Nanobody variants against a ketosteroid isomerase-like protein

The nanobody covers a patch of helices, loops and neighbouring strands on a ketosteroid isomerase-like protein from Pseudomonadota. Every structure here, like every gain or loss, is a computational estimate rather than a measurement.

Target: MTTLTMDVLNKIIDAFNAHDVDTLVDSFAEDGEFLLAAGPDIWGTRLKGKAAIREALTKRFATTPDIQWTEGKNWIIGDKALSEWRVTATQPNGDKLDLRGCDLWEFRGDKIVKKDTYYKQIVK

Starting nanobody: QVQLQESGGGLVQPGGSLRLSCAASGFTVGDPPMSWVRQAPGEGREWVSTIMAKGDTAYYADSVEGRFTIARDNVKNTLYLLMDSLKSDDTAVYYCARLAFTRSGRGQMYWGQGTQVTVSS

Computed backbone of the complex, before any changes:
């Protein structure tokens, strides 16, 4: 009976902005994957399963404690979603992160099966 | 409203030690992760260390790992940074920081006035 709704997606996005690792991990399916924007592969870095996702999110929020996603727009089509946002942070080395990006989401019911993150590349 | 007050900075010789404290007040239920960041003259802020709510897990920047120890006392709402083997590169204003949420649910970083650490021979 539980389906993907805007309320489900907004709860997850709010948990990201709250740095609420417990709620975020609980939002993933047991076999869920989080594909980070950067990494050695064409899809970035693949975090598979709740344990890997918890470790990565915990470290991300610990080392970039001011990271926030704002100016969000979201779309839902069936069990898929698209989020578009602006991410801001002070990186651990002091560099500023400020760019637009998006997530492509796949859900099973109200649980995330895949969260695929993309950043705009700023070229100077 | 959240207030953070750092103390314990000062002038120290290379190889010396200092213990920084951060008193926190005005936060609501929960014990969020807390962080130390620093800013040297003419540079951006550099993340130093973060300690998790239960004090069971701590993260350190590569530049300070093995020399600095972060700790927290949740009863006193106080964050500590024990700095050993200080080097001239550690000279900076040190801030404690935490994320807190506004009524709109948006996170906002809070940090204090900072405390100056100067490592000079």
């Amino acid at each position: 009976m539980t389906t993907l709704t805007m309320d489900v997606l907004n709860k997850i996005i709010d948990a990201f902005n709250a740095h609420d690792v417990d709620t975020l991990v609980d939002s993933f399916a047991e076999d869920g994957e989080f594909l980070l924007a950067a990494g050695p592969d064409i899809w970035g870095t693949r975090l598979k399963g709740k344990a890997a996702i918890r470790e990565a999110l915990t470290k991300r929020f610990a080392t970039t404690p001011d990271i926030q996603w704002t100016e969000g727009k979201n779309w839902i089509i069936g069990d898929k979603a698209l989020s578009e946002w602006r991410v801001t942070a002070t990186q651990p080395n002091g560099d500023k992160l400020d760019l637009r990006g998006c997530d492509l989401w796949e859900f099973r019911g109200d649980k995330i099966v895949k969260k695929d993150t993309y950043y705009k590349q700023i070229v100077k | 409203q959240v207030q953070l007050q750092e103390s314990g900075g000062g002038l120290v010789q290379p190889g010396g030690s200092l213990r920084l404290s951060c008193a926190a007040s005005g936060f609501t239920v929960g014990d969020p992760p807390m962080s130390w960041v620093r800013q040297a003259p003419g540079e951006g802020r550099e993340w130093v260390s973060t300690i998790m709510a239960k004090g069971d897990t701590a993260y350190y920047a590569d530049s300070v790992e093995g020399r600095f120890t972060i700790a927290r006392d949740n009863v006193k709402n106080t964050l500590y940074l024990l700095m050993d083997s200080l080097k001239s590169d550690d000279t900076a204003v040190y801030y404690c920081a935490r994320l807190a949420f506004t009524r709109s649910g948006r996170g906002q970083m809070y940090w204090g006035q900072g405390t100056q650490v100067t490592v000079s021979s």

Numbering is sequential along each chain. Mutations are always in the binder, and each variant is built on and compared with the running best, initially the starting nanobody.

What do T50Y and G107T do? T50 in CDR2 rests against target A62 and hydrogen-bonds to its backbone, while the backbone of G107 in CDR3 bonds to target Q68. Predicted binding is far weaker, and the start stays. No reliable pose emerges; either larger side chain may crowd a close contact.

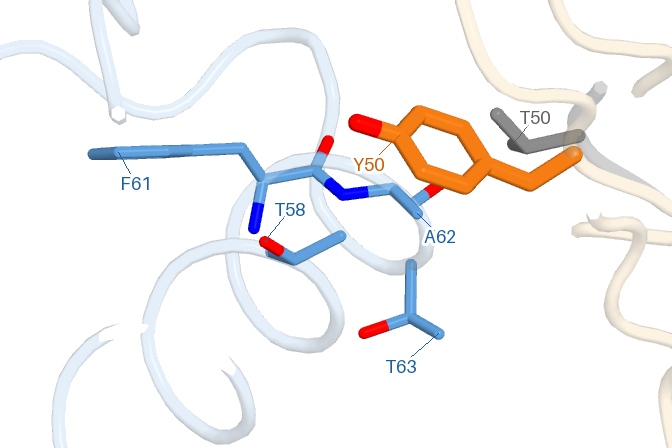
T50Y is overlaid on the earlier pose, with the old side chain gray, the new one orange and target T58, F61, A62 and T63 blue. The close-ups each come from a single predicted structure, whose polar contacts are dashed; some don't hold up in repeat predictions, and the text doesn't count them.

How do F101A and R106Y fare? In CDR3, F101 lies against target N17 and A18, and R106 grazes target Q68 and T70. Predicted affinity rises, making this the running best. A101 has no stable contact, while Y106 meets target N17 and T70. The phenyl ring at 101 seems dispensable, though neither mutation can be credited alone.

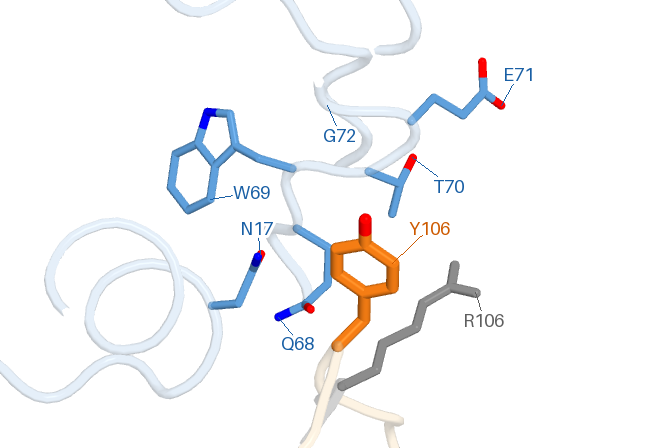
R106Y is shown near target N17, Q68 and T70.

What follows from M52F with G107A? M52 in CDR2 touches target T58, and G107 makes its backbone bond to target Q68. The variant underperforms in silico by a wide margin and is dropped. Its placement is uncertain. A rigid ring may not fit where flexible methionine does, or even a methyl group may disturb the loop at 107.

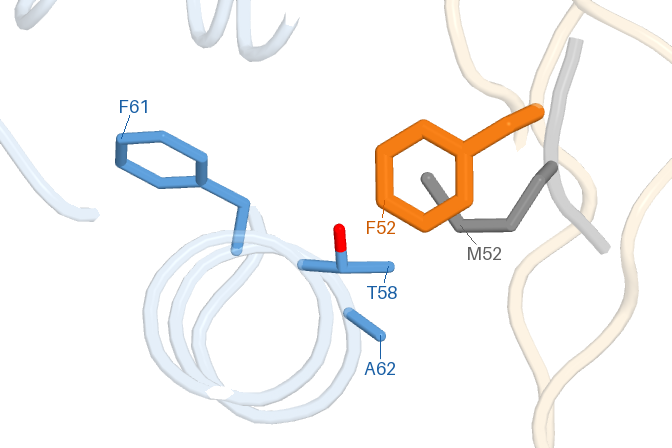
M52F is shown with target T58, F61 and A62.

What about S35D and Y106I? S35 in CDR1 lightly brushes target A62 and P65, while Y106 rests on target N17 and T70. Predicted affinity falls sharply, so neither is kept. There is no dependable pose to inspect, but burying a carboxylate beside alanine and proline could be costly.

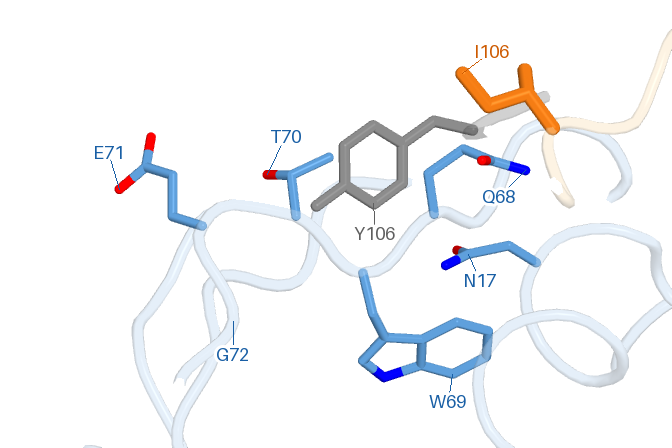
Y106I is shown near target N17, Q68 and T70.

How does the binder respond to L99V and Y106Q? L99 in CDR3 leans on target H19, and Y106 on target N17 and T70. Predicted binding is weaker, and the running best stands. In a shifted pose, V99 meets target P65 and T90, and Q106 skims target D66 and T88. Binder W47 loses target P65, and G107 loses its bond to target Q68. Leucine's longer reach may help hold the original orientation.

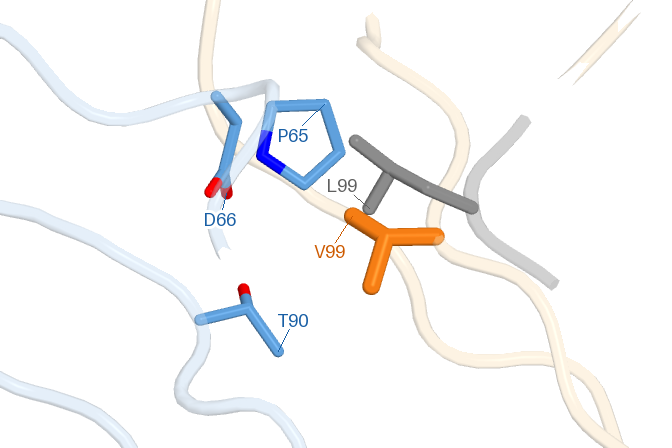
L99V is shown with target P65, D66 and T90, the old binder overlaid on the new pose.

What happens with S35F and T50Y? S35 sits at the edge of target A62 and P65, and T50 hydrogen-bonds to the backbone of that same alanine. Predicted binding is much weaker, and the pair is set aside. No convincing pose forms, possibly because there is too little room for aromatic rings here.

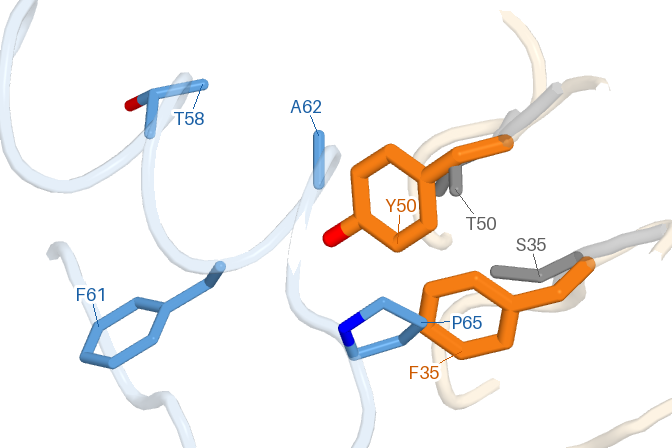
T50Y and S35F are overlaid on the earlier pose near target T58, F61, A62 and P65.

Where do R103K and Y106R lead? R103 in CDR3 has no lasting target contact, while Y106 touches target N17 and T70. The variant outperforms in silico and becomes the running best. K103 also stays free, and the restored R106 only grazes target N17, Q68 and T70. The contacts do not explain the gain.

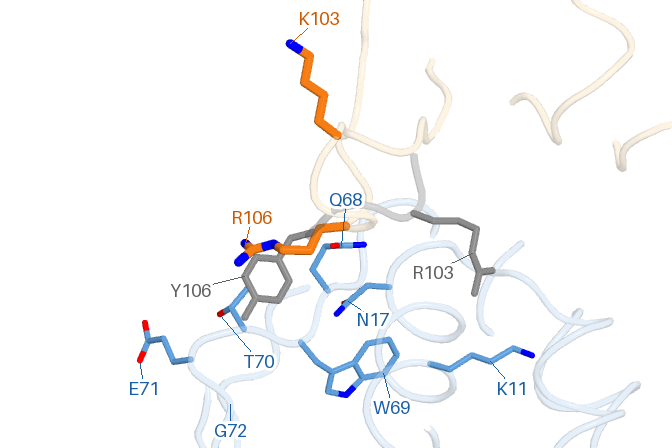
Y106R and R103K are shown with target residues including K11, N17, Q68 and T70.

What is the effect of Y59W and G107S? Y59 in CDR2 covers target T58 and A62, and G107 bonds to target Q68. Predicted affinity falls steeply, and both are discarded. W59 keeps the same partners, whereas S107 touches target A18 and lacks the backbone bond. That loss is a plausible cause, although the bulkier indole may contribute.

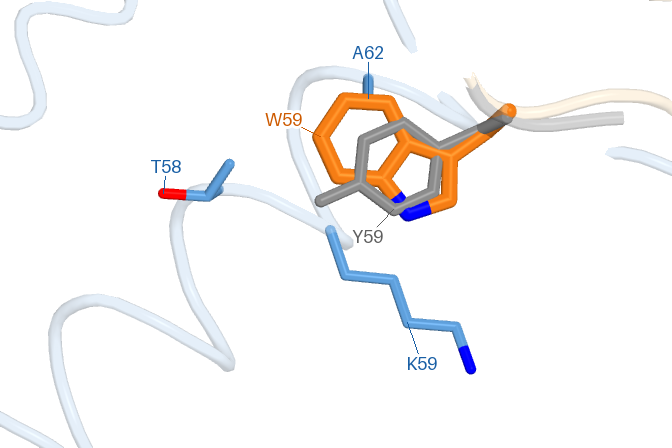
Y59W is shown with target T58, K59 and A62.

How do R106G and G107K compare? R106 brushes target N17, Q68 and T70, next to the bond from G107 to target Q68. This variant underperforms in silico and is not retained. G106 makes no stable contact, and K107 lies against target A18 and Q68 without the hydrogen bond. Side-chain contact may be a poor substitute for the backbone geometry glycine allows.

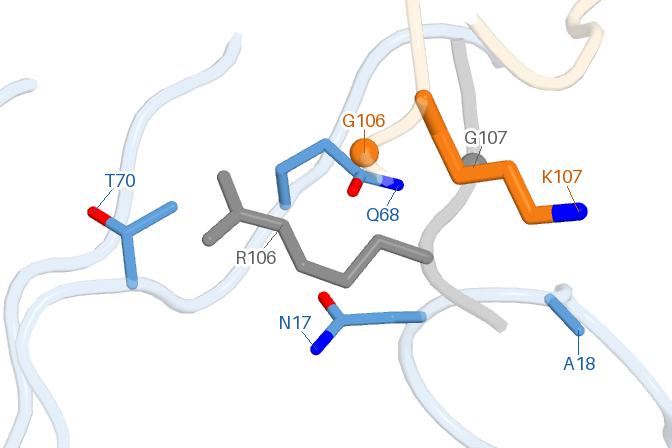
G107K and R106G are shown with target N17, A18, Q68 and T70.

What comes of D56G and S104R? Neither D56 in CDR2 nor S104 in CDR3 touches the target consistently. Predicted binding is stronger, and both join the running best. The new residues make no steady contacts either, so the cause is unclear. Both make the binder more positive, which might suit acidic target residues nearby.

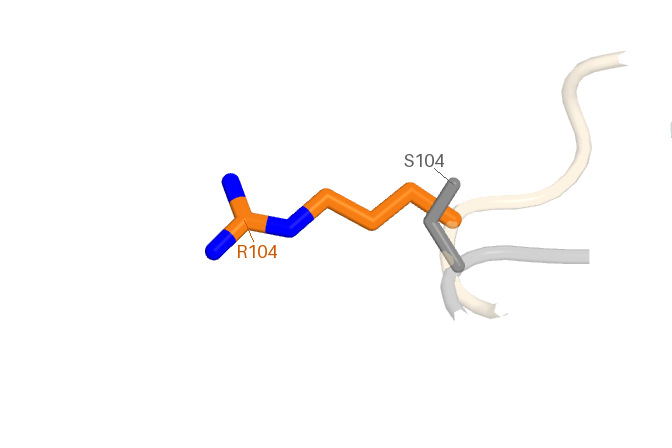
S104R is shown, with no target residue close enough to draw.

What do Y59V and R106K change? Y59 spans target T58, K59 and A62, while R106 skims target N17 and Q68. Predicted affinity falls a long way, leaving the running best in place. V59 reaches only target A62, and K106 grazes target K96. The pose moves, and binder W47 loses its backbone bond to target P92. Valine may be too short to brace the binder against the helix.

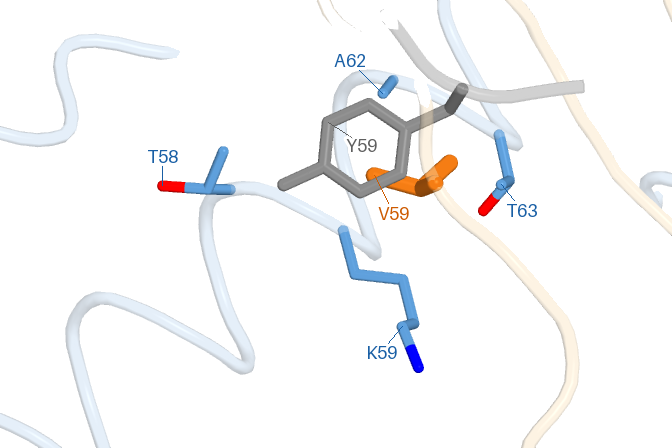
Y59V is shown with target T58, K59, A62 and T63.

What does P33N do alone? P33 in CDR1 has no persistent target contact. Predicted affinity rises, and the mutation is carried forward. N33 lightly touches target H19 and F61. The gain belongs to this mutation, but it could reflect either those faint contacts or a backbone freed from proline's ring.

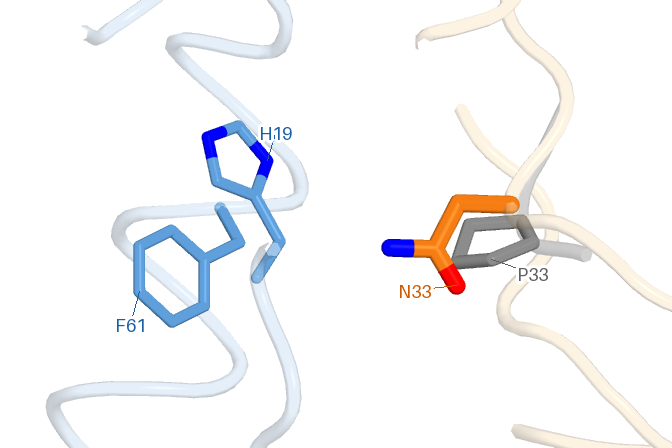
P33N is shown with target H19 and F61.

How does N33D with S35E turn out? N33 brushes target H19 and F61, and S35 now rests on target P65. Predicted binding is far weaker, so neither stays. The pose is unresolved; two acids close together may repel each other and be hard to bury against this largely nonpolar patch.

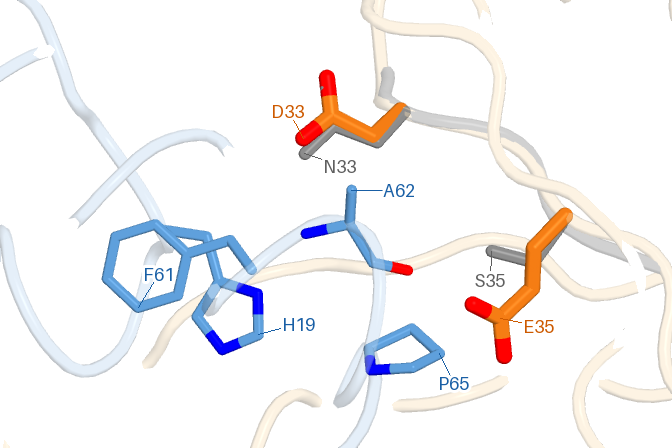
S35E and N33D are overlaid on the earlier pose near target H19, F61, A62 and P65.

And A58T with R104S? A58 in CDR2 has no regular target partner, while R104 now just reaches target D14. The variant underperforms in silico and is dropped. T58 gains no contact and S104 still grazes target D14, so contacts alone give no explanation. Lost attraction between arginine and aspartate is one possibility.

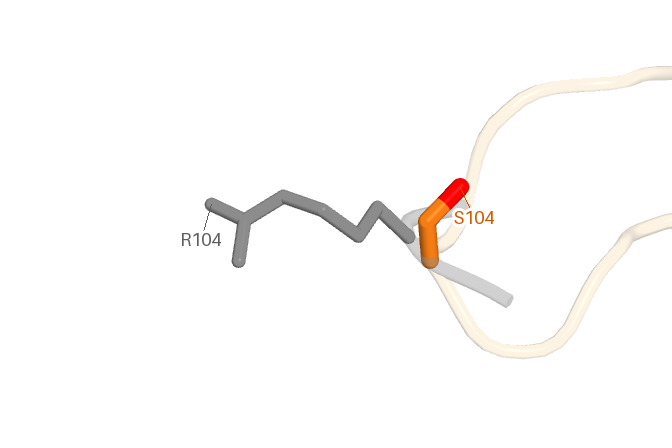
R104S is shown, with no target residue near enough to draw.

What results from R106Y and M109G? In CDR3, R106 lies against target T70, and M109 against target P65 and D66. Predicted affinity falls greatly, and the running best holds. Neither new residue keeps a stable contact. The binder shifts, bringing its K54 onto target D22 and moving its L99 from target H19 to P65 and D66. Since tyrosine at 106 is tolerated in an earlier variant, losing the methionine is the likelier cause.

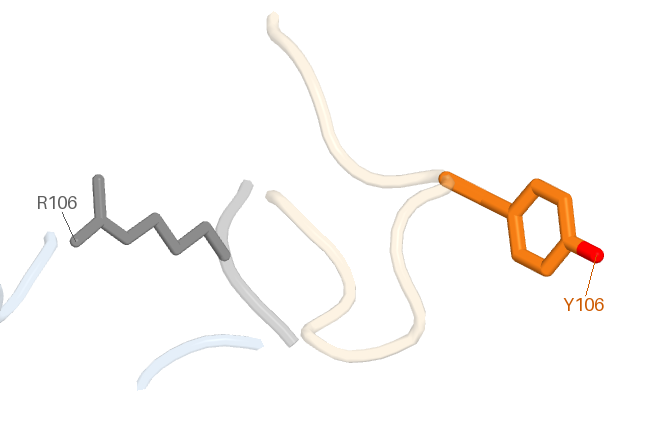
R106Y is shown with the old binder overlaid on the new pose and no target residue close enough to draw.

The best design overall carries P33N, D56G, F101A, R103K and S104R. Its predicted binding is far stronger than the start's, and its interface is modelled with confidence.

Final nanobody: QVQLQESGGGLVQPGGSLRLSCAASGFTVGDPNMSWVRQAPGEGREWVSTIMAKGGTAYYADSVEGRFTIARDNVKNTLYLLMDSLKSDDTAVYYCARLAATKRGRGQMYWGQGTQVTVSS

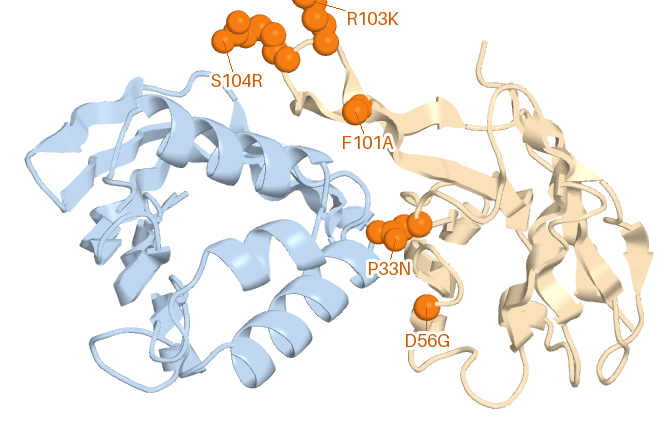
The final complex shows the target in pale blue and the binder in pale orange, with side chains that differ from the start as orange spheres.

What does this target want from a binder? The predictions favor a close fit around target A62 and P65. The binder's framework W47 spreads its ring over target A62, T63, P65 and P92, and hydrogen-bonds to the backbones of A62 and P92. Nearby, they favor small hydroxyl-bearing residues at binder 35 and 50, methionine at 52 and tyrosine at 59. In CDR3, hydrophobic L99 and M109 cover target H19 and the P65–D66 loop, R106 rests on target T70, and G107 supplies the backbone bond to target Q68.

Predicted gains come at the margins, from asparagine at binder 33 and from pairs that include alanine at 101, lysine at 103, glycine at 56 and arginine at 104. The predictions argue against any side chain at 107, acids at 35, aromatic rings at 35, 50 or 52, and shorter residues at 59, 99 or 109. Each of these cautions rests on paired mutations, with the most repeated support for keeping glycine at 107 and serine at 35.